Designing a minibinder for a Dehalococcoidia ester cyclase

The target is an ester cyclase from a Dehalococcoidia bacterium, and the sequence shown may be one domain of it. The binding site is a stretch of strands bordered by loops and a helix.

Target sequence: MAASRRPLMQELIDAINEGDLAKLAPHIAPGFTRHDLVHAYPELGGSQVTDFIQSLRAGVEGLHLSIDHVIESGDEAAVWLTLRGKHTGSVFGVQGKGQPIEVHGVNRYRFDGEQIVETWQLWDVYGVVTASGGG

Starting binder: SLEEAEEKLERFYESVSKLIEVYRAENDDSEDDEEFAKKLRRIVRRVRKLRRFLARLEEENDDDEEEES

This is the structural model for those sequences.
């Protein structure tokens, strides 16, 4: 019976929350590919996972990701995630105003052993983009 | 292009929907699995709504350049 990748995914999320990029590197496969499926206007970052994480951490003060639910089969998984923090920088295609945010999304993963080969991200940033009205 | 972005979104939806279907078949139905499927459909709709909002906002900004008289 193949072991679940839930502990690995939690370890990767914890590393992001702590800002400990050294813990991520062993789990990123050579040739890793990242697909951002949310089209705000300019594309965020390149394909490098560290650039993406640095963008998130720079744009969201007190960034915290939590795993809400995991679907997995074989070497694939889909994970429902919640992101919280203060939107203070340029991320999600918009410059933050320092307001608290809560954003939900789905990451899809393809694994090879304990390494991520490919990811896809689809995140609901509608509320963030439209929050410019304040209130 | 917008058409390419929509195709990628559809493929993502199909891929995750298939993964959910396989998972539910292997683990008996659960309310959390059904909730995941509902959230997936919703987030797809919200991303499409965002795309429409940004497209209209861009058109309004072009018009606003001529309103500052």
């Amino acid at each position: 019976m193949a072991a679940s990748r839930r502990p690995l995914m939690q370890e990767l999320i914890d590393a992001i929350n702590e800002g400990d990029l050294a813990k991520l590197a062993p789990h990123i496969a050579p040739g890793f590919t990242r697909h951002d499926l949310v089209h705000a206007y300019p594309e965020l970052g390149g394909s490098q996972v560290t650039d993406f994480i640095q963008s998130l951490r720079a744009g969201v003060e007190g960034l915290h990701l939590s795993i809400d639910h995991v679907i997995e089969s074989g070497d694939e998984a889909a994970v429902w995630l919640t992101l919280r923090g203060k939107h203070t920088g340029s991320v999600f295609g918009v410059q933050g105003k320092g307001q608290p945010i809560e954003v939900h999304g789905v990451n899809r993963y393809r694994f090879d052993g304990e390494q991520i080969v490919e990811t896809w991200q689809l995140w609901d940033v509608y509320g963030v983009v439209t929050a410019s009205g304040g209130g | 292009s917008l058409e390419e972005a929509e195709e990628k979104l559809e493929r993502f939806y199909e891929s995750v929907s298939k993964l959910i279907e396989v998972y539910r078949a292997e683990n008996d139905d659960s309310e959390d699995d059904e909730e995941f499927a509902k959230k997936l459909r919703r987030i797809v709709r919200r991303v499409r709504k965002l795309r429409r909002f940004l497209a209209r906002l861009e058109e309004e900004n072009d018009d606003d350049e001529e309103e500052e008289s």

The 69-residue binder lays two helices across this site. All structures and outcomes here are model predictions, with no experimental test behind them. Each mutant is built on the best design so far, called the baseline, and compared with it. Target residues are marked as such, and all others belong to the binder.

1. What do Y23H and R51Y do to the starting design? The mutant is predicted to bind about as well, so the baseline stays. In helix 1, Y23 lies against target I71 and E72, and the smaller histidine keeps only the isoleucine contact. In helix 2, Y51 preserves arginine's hydrogen bond to the backbone of target L37 and adds contact with target H39. These changes may be minor or may cancel.

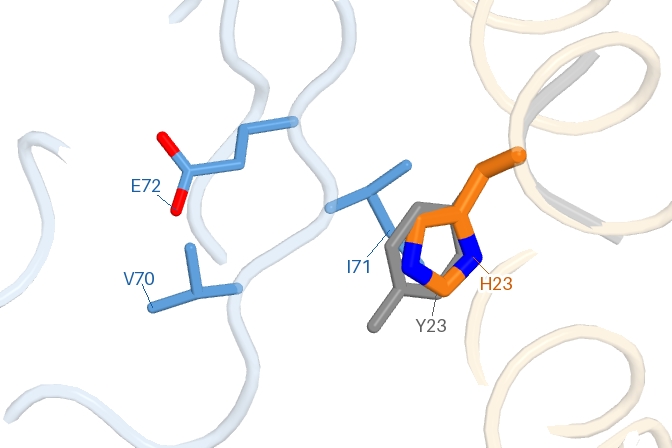
Y23H beside target V70, I71 and E72, with the old side chain gray, the new one orange and target residues blue. In every panel, a dashed line is a polar contact in that particular model; the text goes by what most predictions agree on, which may be fewer bonds.

2. How does a mutant with L19F and I43Q fare? It is predicted to bind far worse. F19 in helix 1 keeps most of leucine's contacts but loses target I71. In helix 2, Q43 trades packing against target W80, L122, W123 and D124 for hydrogen bonds to the backbone of target H104 and L122. Either new side chain may fit poorly, but their effects cannot be separated.

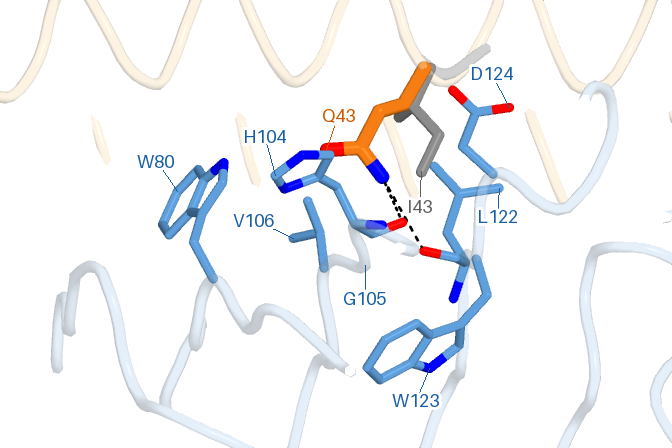
I43Q among target W80, H104, G105, L122 and D124.

3. What follows from F12P and E58Q? The pair is predicted to diminish binding greatly. F12 in helix 1 sits among target L37, V106, R108, W120 and L122, whereas proline no longer reaches target V106 or R108. Position 58 makes no lasting contact in either form. The likely cause is the lost ring, perhaps compounded by proline's tendency to disrupt a helix.

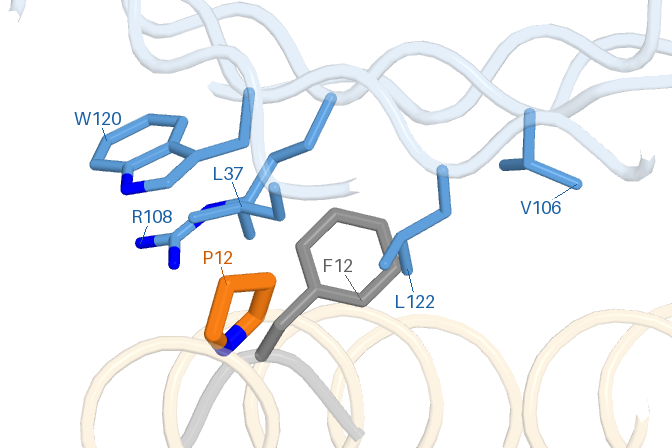
F12P among target L37, V106, R108, W120 and L122.

4. What if the mutations are F12L and I20V? This mutant underperforms in silico by a wide margin. V20 keeps isoleucine's contact with target I71, but L12 falls short of target V106, and D33 and F36 lose target I71. Leucine is hydrophobic and suits a helix, which suggests that position 12 also needs the size or flat shape of a ring. The shorter side chain at 20 may contribute.

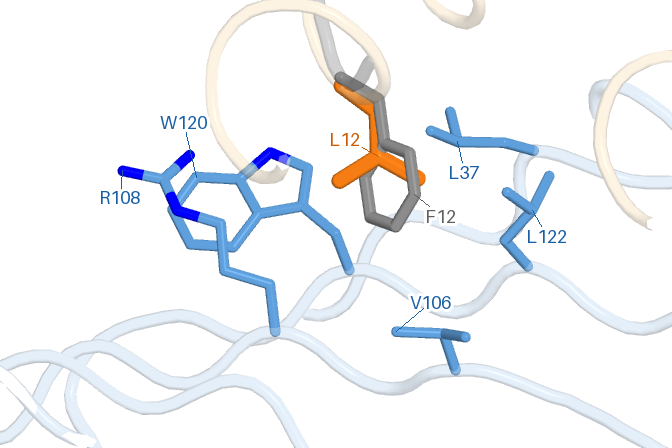
F12L with target L37, V106, R108, W120 and L122.

5. How do Y23H and L40Y work together? The mutant is predicted to bind worse. H23 again loses target E72. L40 in helix 2 only grazes target W80, but tyrosine presses against target W80 and V106, while neighboring F36 loses target I71 and A78. Since Y23H is tolerated in mutant 1, crowding by Y40 is the likelier cause. A new contact can come at a neighbor's expense.

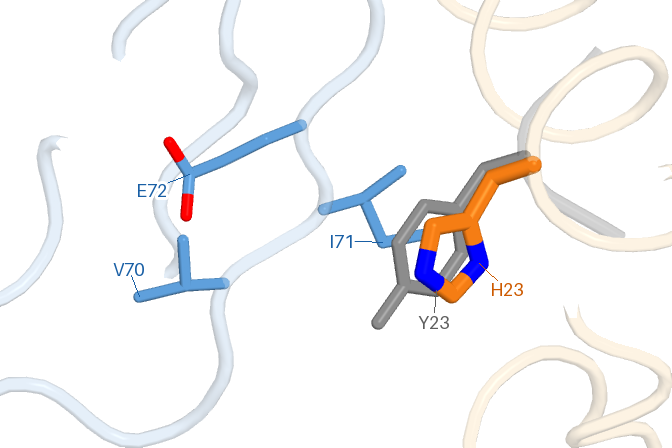
Y23H next to target V70, I71 and E72.

6. What is the effect of L19V with R51L? Predicted binding is far worse. L19 spans target I71, S73, E76, A77 and A78, a surface that the shorter valine hardly reaches. L51 loses the hydrogen bond to the backbone of target L37, as its side chain has no donor. Both helices thus give up an attachment, and either loss could matter.

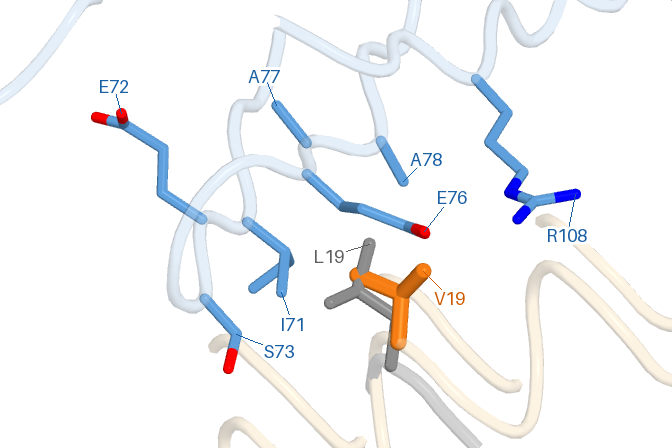
L19V facing target I71, S73, E76, A77 and A78.

7. Where do F36E and F53H leave the design? They are predicted to diminish binding sharply. In the baseline, F36 covers target H69, I71, A78, V79, W80 and V106, and F53, farther along helix 2, rests on target T130. The mutant cannot be placed reliably, so its contacts are unknown. Burying a carboxylate on that mostly hydrophobic patch would plausibly be costly, though H53 may share the blame.

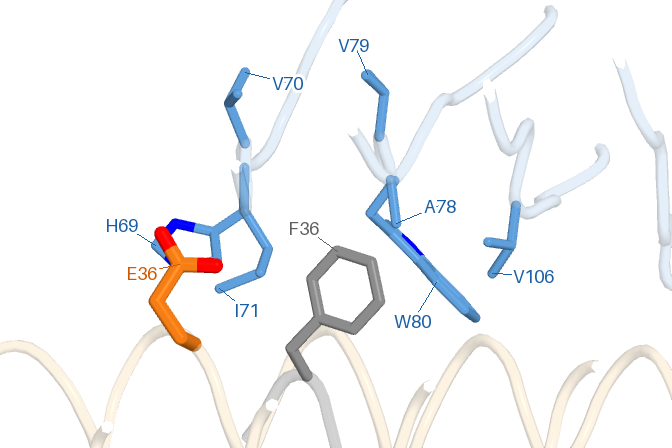
F36E near target H69, I71, W80 and V106, with the mutant superimposed on the earlier design's pose.

8. How does the binder respond to Y23K and A55D? It performs about the same in silico, and neither mutation is kept. K23 loses target E72 but still lies against target I71, presumably through its long hydrocarbon stem. Position 55 in helix 2 has no stable contact before or after. Together with mutant 1, this suggests that position 23 does not require tyrosine.

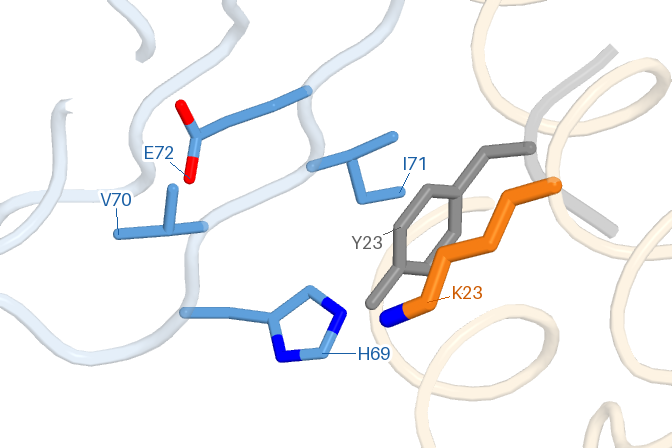
Y23K alongside target H69, V70, I71 and E72.

9. What comes of F12K and D33Y? The mutant is predicted to bind much worse. K12 retains target L37 and W120 but loses target V106, R108 and L122. Y33 in helix 2 gives up aspartate's hydrogen bond to target H69 and its contact with target I71. The earlier replacements of F12 point to the missing ring, and a positive charge probably suits a hydrophobic pocket beside an arginine poorly.

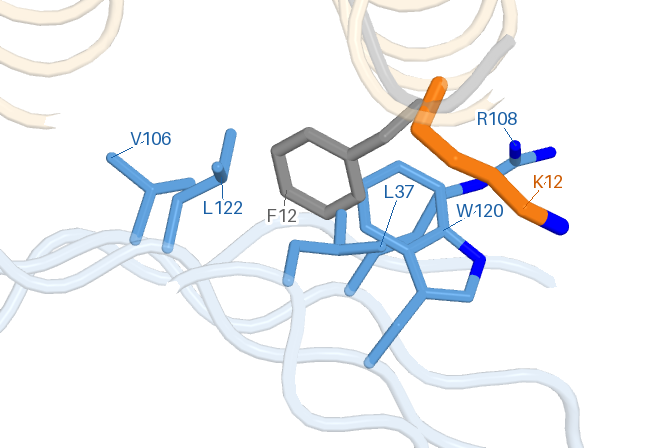
F12K among target L37, V106, R108, W120 and L122.

10. What happens with D33E and F36L? The pair is predicted to boost binding, and this mutant becomes the baseline. E33 has no lasting target contact. L36 touches only target H69 and W80, and its backbone forms a hydrogen bond to the latter. V16 and I20 in helix 1 also gain contact with target W80. A smaller residue at 36 may let both helices settle around the tryptophan, although some unimproved mutants show similar contacts and the role of E33 is not isolated.

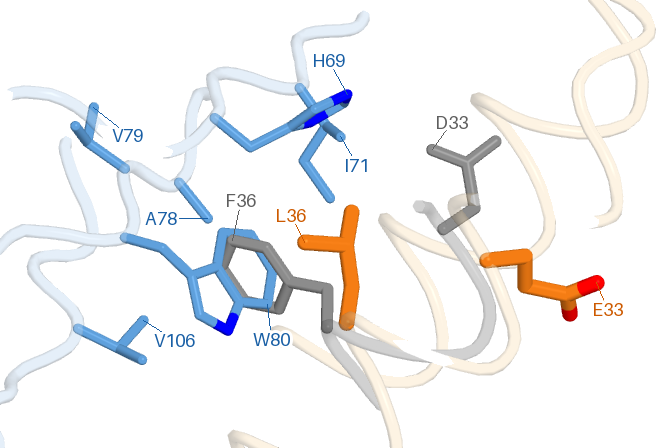
F36L and D33E with target H69, I71, A78, V79, W80 and V106.

11. How do E26M and L50Q compare with this baseline? Predicted binding is essentially unchanged, and the baseline stands. Position 26 in helix 1 loses only a glancing contact. L50 in helix 2 lies on target Y126 and V129. Glutamine loses the valine but forms hydrogen bonds to target H39 and the backbone of target Y126, which may repay the lost packing.

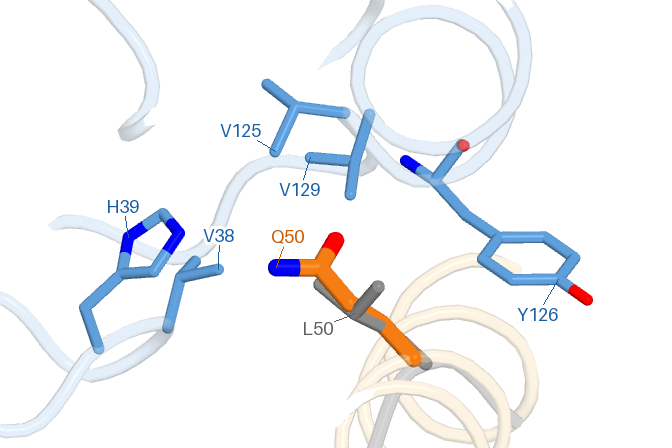
L50Q near target H39, Y126 and V129.

12. What do E33A and L36A bring? The mutant outperforms the baseline in silico, and both alanines are carried forward. A33 only brushes target I71. A36 keeps leucine's contacts, including the backbone hydrogen bond, and adds target I71. K39 gains a hydrogen bond to target H69, while L19 and Y23 regain target E76 and E72, respectively. Small, helix-favoring alanine may allow a closer fit, though the credit belongs to the pair.

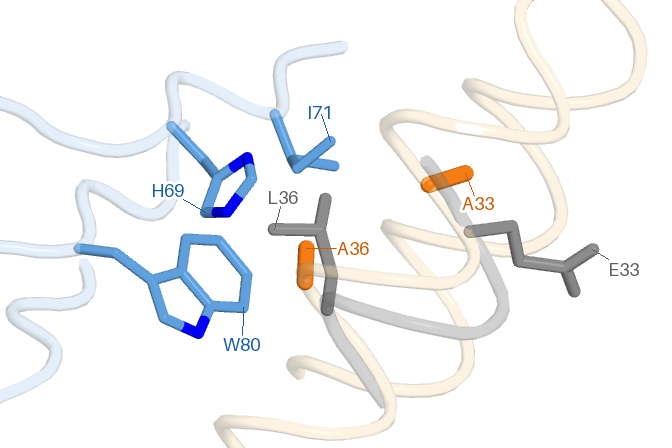
L36A and E33A beside target H69, I71 and W80.

13. What is the result of F12A with L19K? The mutant is predicted to bind worse. A12 keeps only target L37 among the ring's partners. K19 forms a salt bridge with target E76, but loses target I71, A77 and A78 and brings its positive charge near target R108. The salt bridge apparently cannot offset the lost packing and possible repulsion.

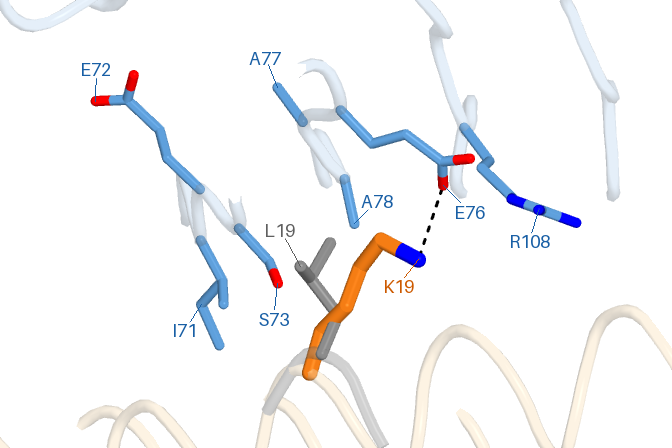
L19K with target I71, S73, E76, A78 and R108.

14. How does a mutant with A5K and I43N perform? It matches the baseline in silico and is not adopted. K5 in helix 1 turns a faint contact with target H39 into a fuller one. N43 replaces packing against target H104, G105, L122 and D124 with hydrogen bonds to the backbone of target H104 and L122. A compact polar residue therefore seems acceptable here when it finds partners, unless K5 is masking a cost.

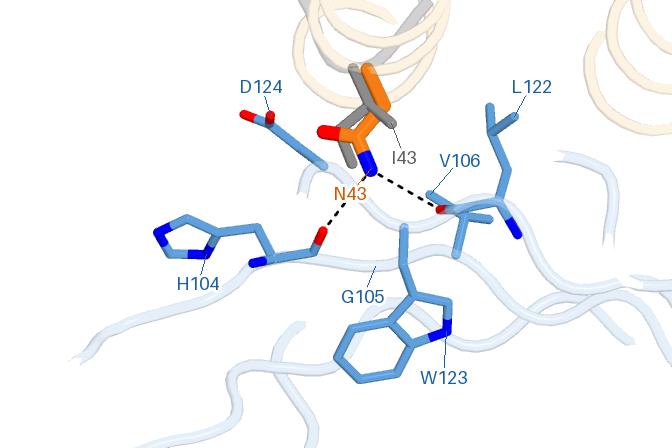
I43N among target H104, G105, L122 and D124.

15. What changes with D32S and K39G? The mutant is predicted to bind about equally well, leaving the baseline in place. D32 and K39 in helix 2 both lose hydrogen bonds to target H69, and glycine scarcely reaches target W80, where lysine had rested. Those bonds may be worth little because water competes for the same polar groups.

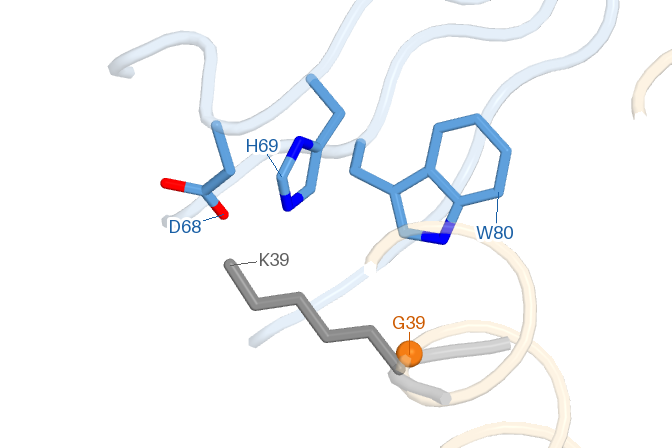
K39G near target D68, H69 and W80.

16. What do A36G and L40D do? They are predicted to diminish binding severely. The binder adopts a different pose, in which neither position keeps a stable target contact. Glycine removes the methyl group from beside target H69, I71 and W80 and tends to loosen helices. Aspartate would put a charge near target W80 and V106 in the old pose. Either could drive the shift.

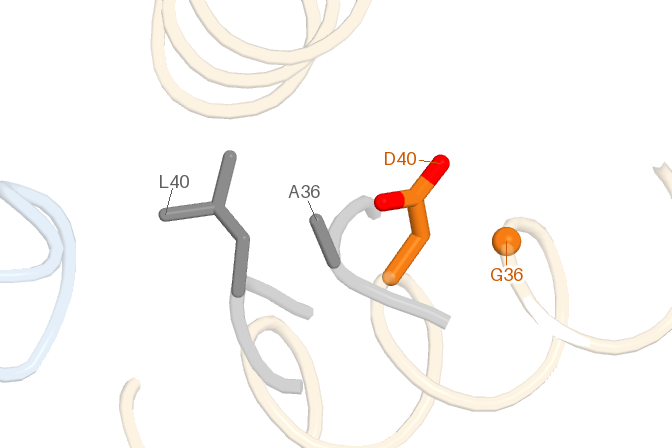
A36G and L40D, with the old binder superimposed on the new pose and no target residue close enough to draw.

17. How do E26I and V47Q affect the design? They make no clear difference to predicted binding and are set aside. I26 loses a marginal contact with target S73. In helix 2, Q47 lies against target V38 and L122 just as valine does. Its methylene groups may supply enough nonpolar surface for these loop residues.

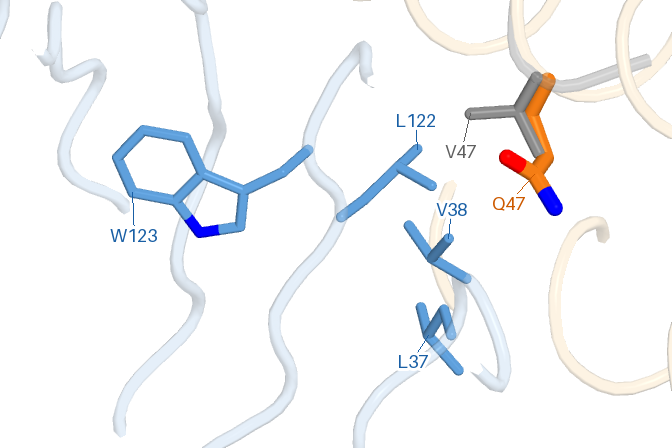
V47Q beside target L37, V38, L122 and W123.

18. What about K8R with L40Q? The mutant is level with the baseline in silico and does not replace it. R8 in helix 1 makes firmer contact with target L37 than lysine does, without evident benefit. Q40, like leucine, only skims target W80. A neutral, flexible side chain seems easier to accommodate at 40 than tyrosine or aspartate, although each comes with a different second mutation.

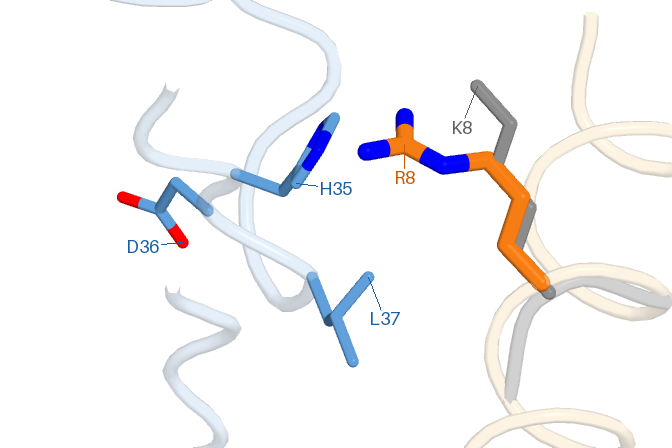
K8R next to target H35, D36 and L37.

19. What follows from A36F and V47F? This mutant underperforms in silico. F36 recovers its original broad contacts, and F47 adds target L37 to valine's partners. In helix 1, however, F12 loses target R108 and V16 loses target A78 and W80, while new contacts, including some with target R6, suggest a shifted fit. The added bulk may lift part of helix 1 off the strands. That agrees with mutants 10 and 12, though F47 could contribute.

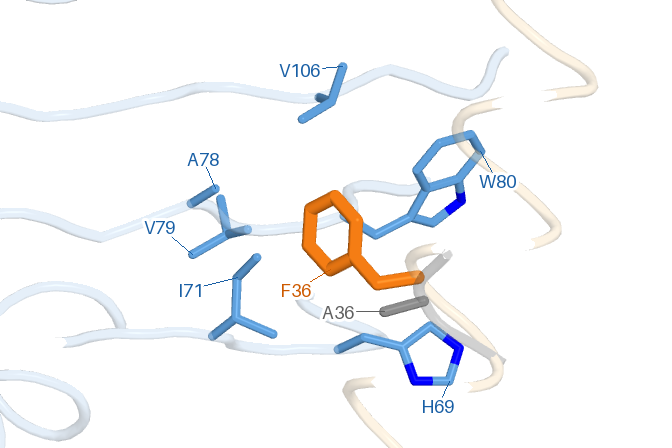
A36F facing target H69, I71, A78, V79, W80 and V106.

The best design overall is mutant 12, which differs from the start by D33A and F36A. It is predicted to bind better than the starting design, and its interface is modelled with confidence.

Final binder: SLEEAEEKLERFYESVSKLIEVYRAENDDSEDAEEAAKKLRRIVRRVRKLRRFLARLEEENDDDEEEES

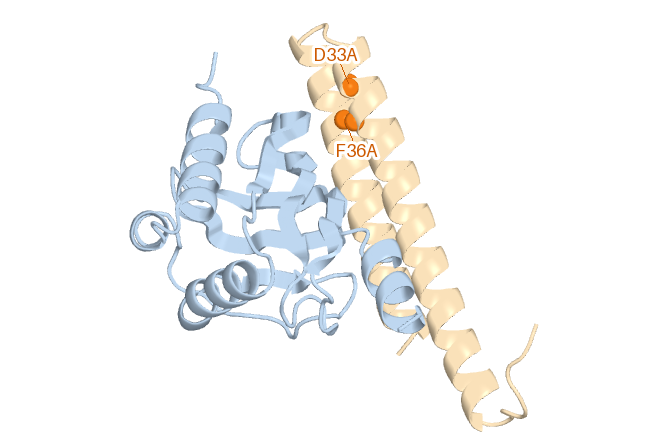
The final complex, with the target pale blue, the binder pale orange and side chains that differ from the start as orange spheres.

What does this target want from a binder? Because the mutations come in pairs, the preference at each position is an inference. On helix 1, the predictions favor phenylalanine at 12, filling the pocket of target L37, V106, R108, W120 and L122, and leucine at 19, spanning the surface from target I71 to A78. Every mutant that replaces either is predicted to bind worse. Hydrophobic V16 and I20 complete this face against target W80.

On helix 2, the predictions favor alanine at 36 together with alanine at 33, which seems to leave room for both helices around target W80. Farther along, the best model retains the salt bridge from R46 to target D124, the hydrogen bond from R51 to the backbone of target L37, and F53 against target T130, though none is shown to be essential. Neutral polar residues appear acceptable where they keep or replace contacts, as with N43, Q47 and Q50, and positions 23, 26, 32 and 39 look permissive.

The predictions argue against shrinking or charging positions 12 and 19, placing a large ring or an acid at 36 or 40, and probably reducing 36 to glycine. Around target W80, they favor a close fit of both helices over the broad contacts of one bulky side chain.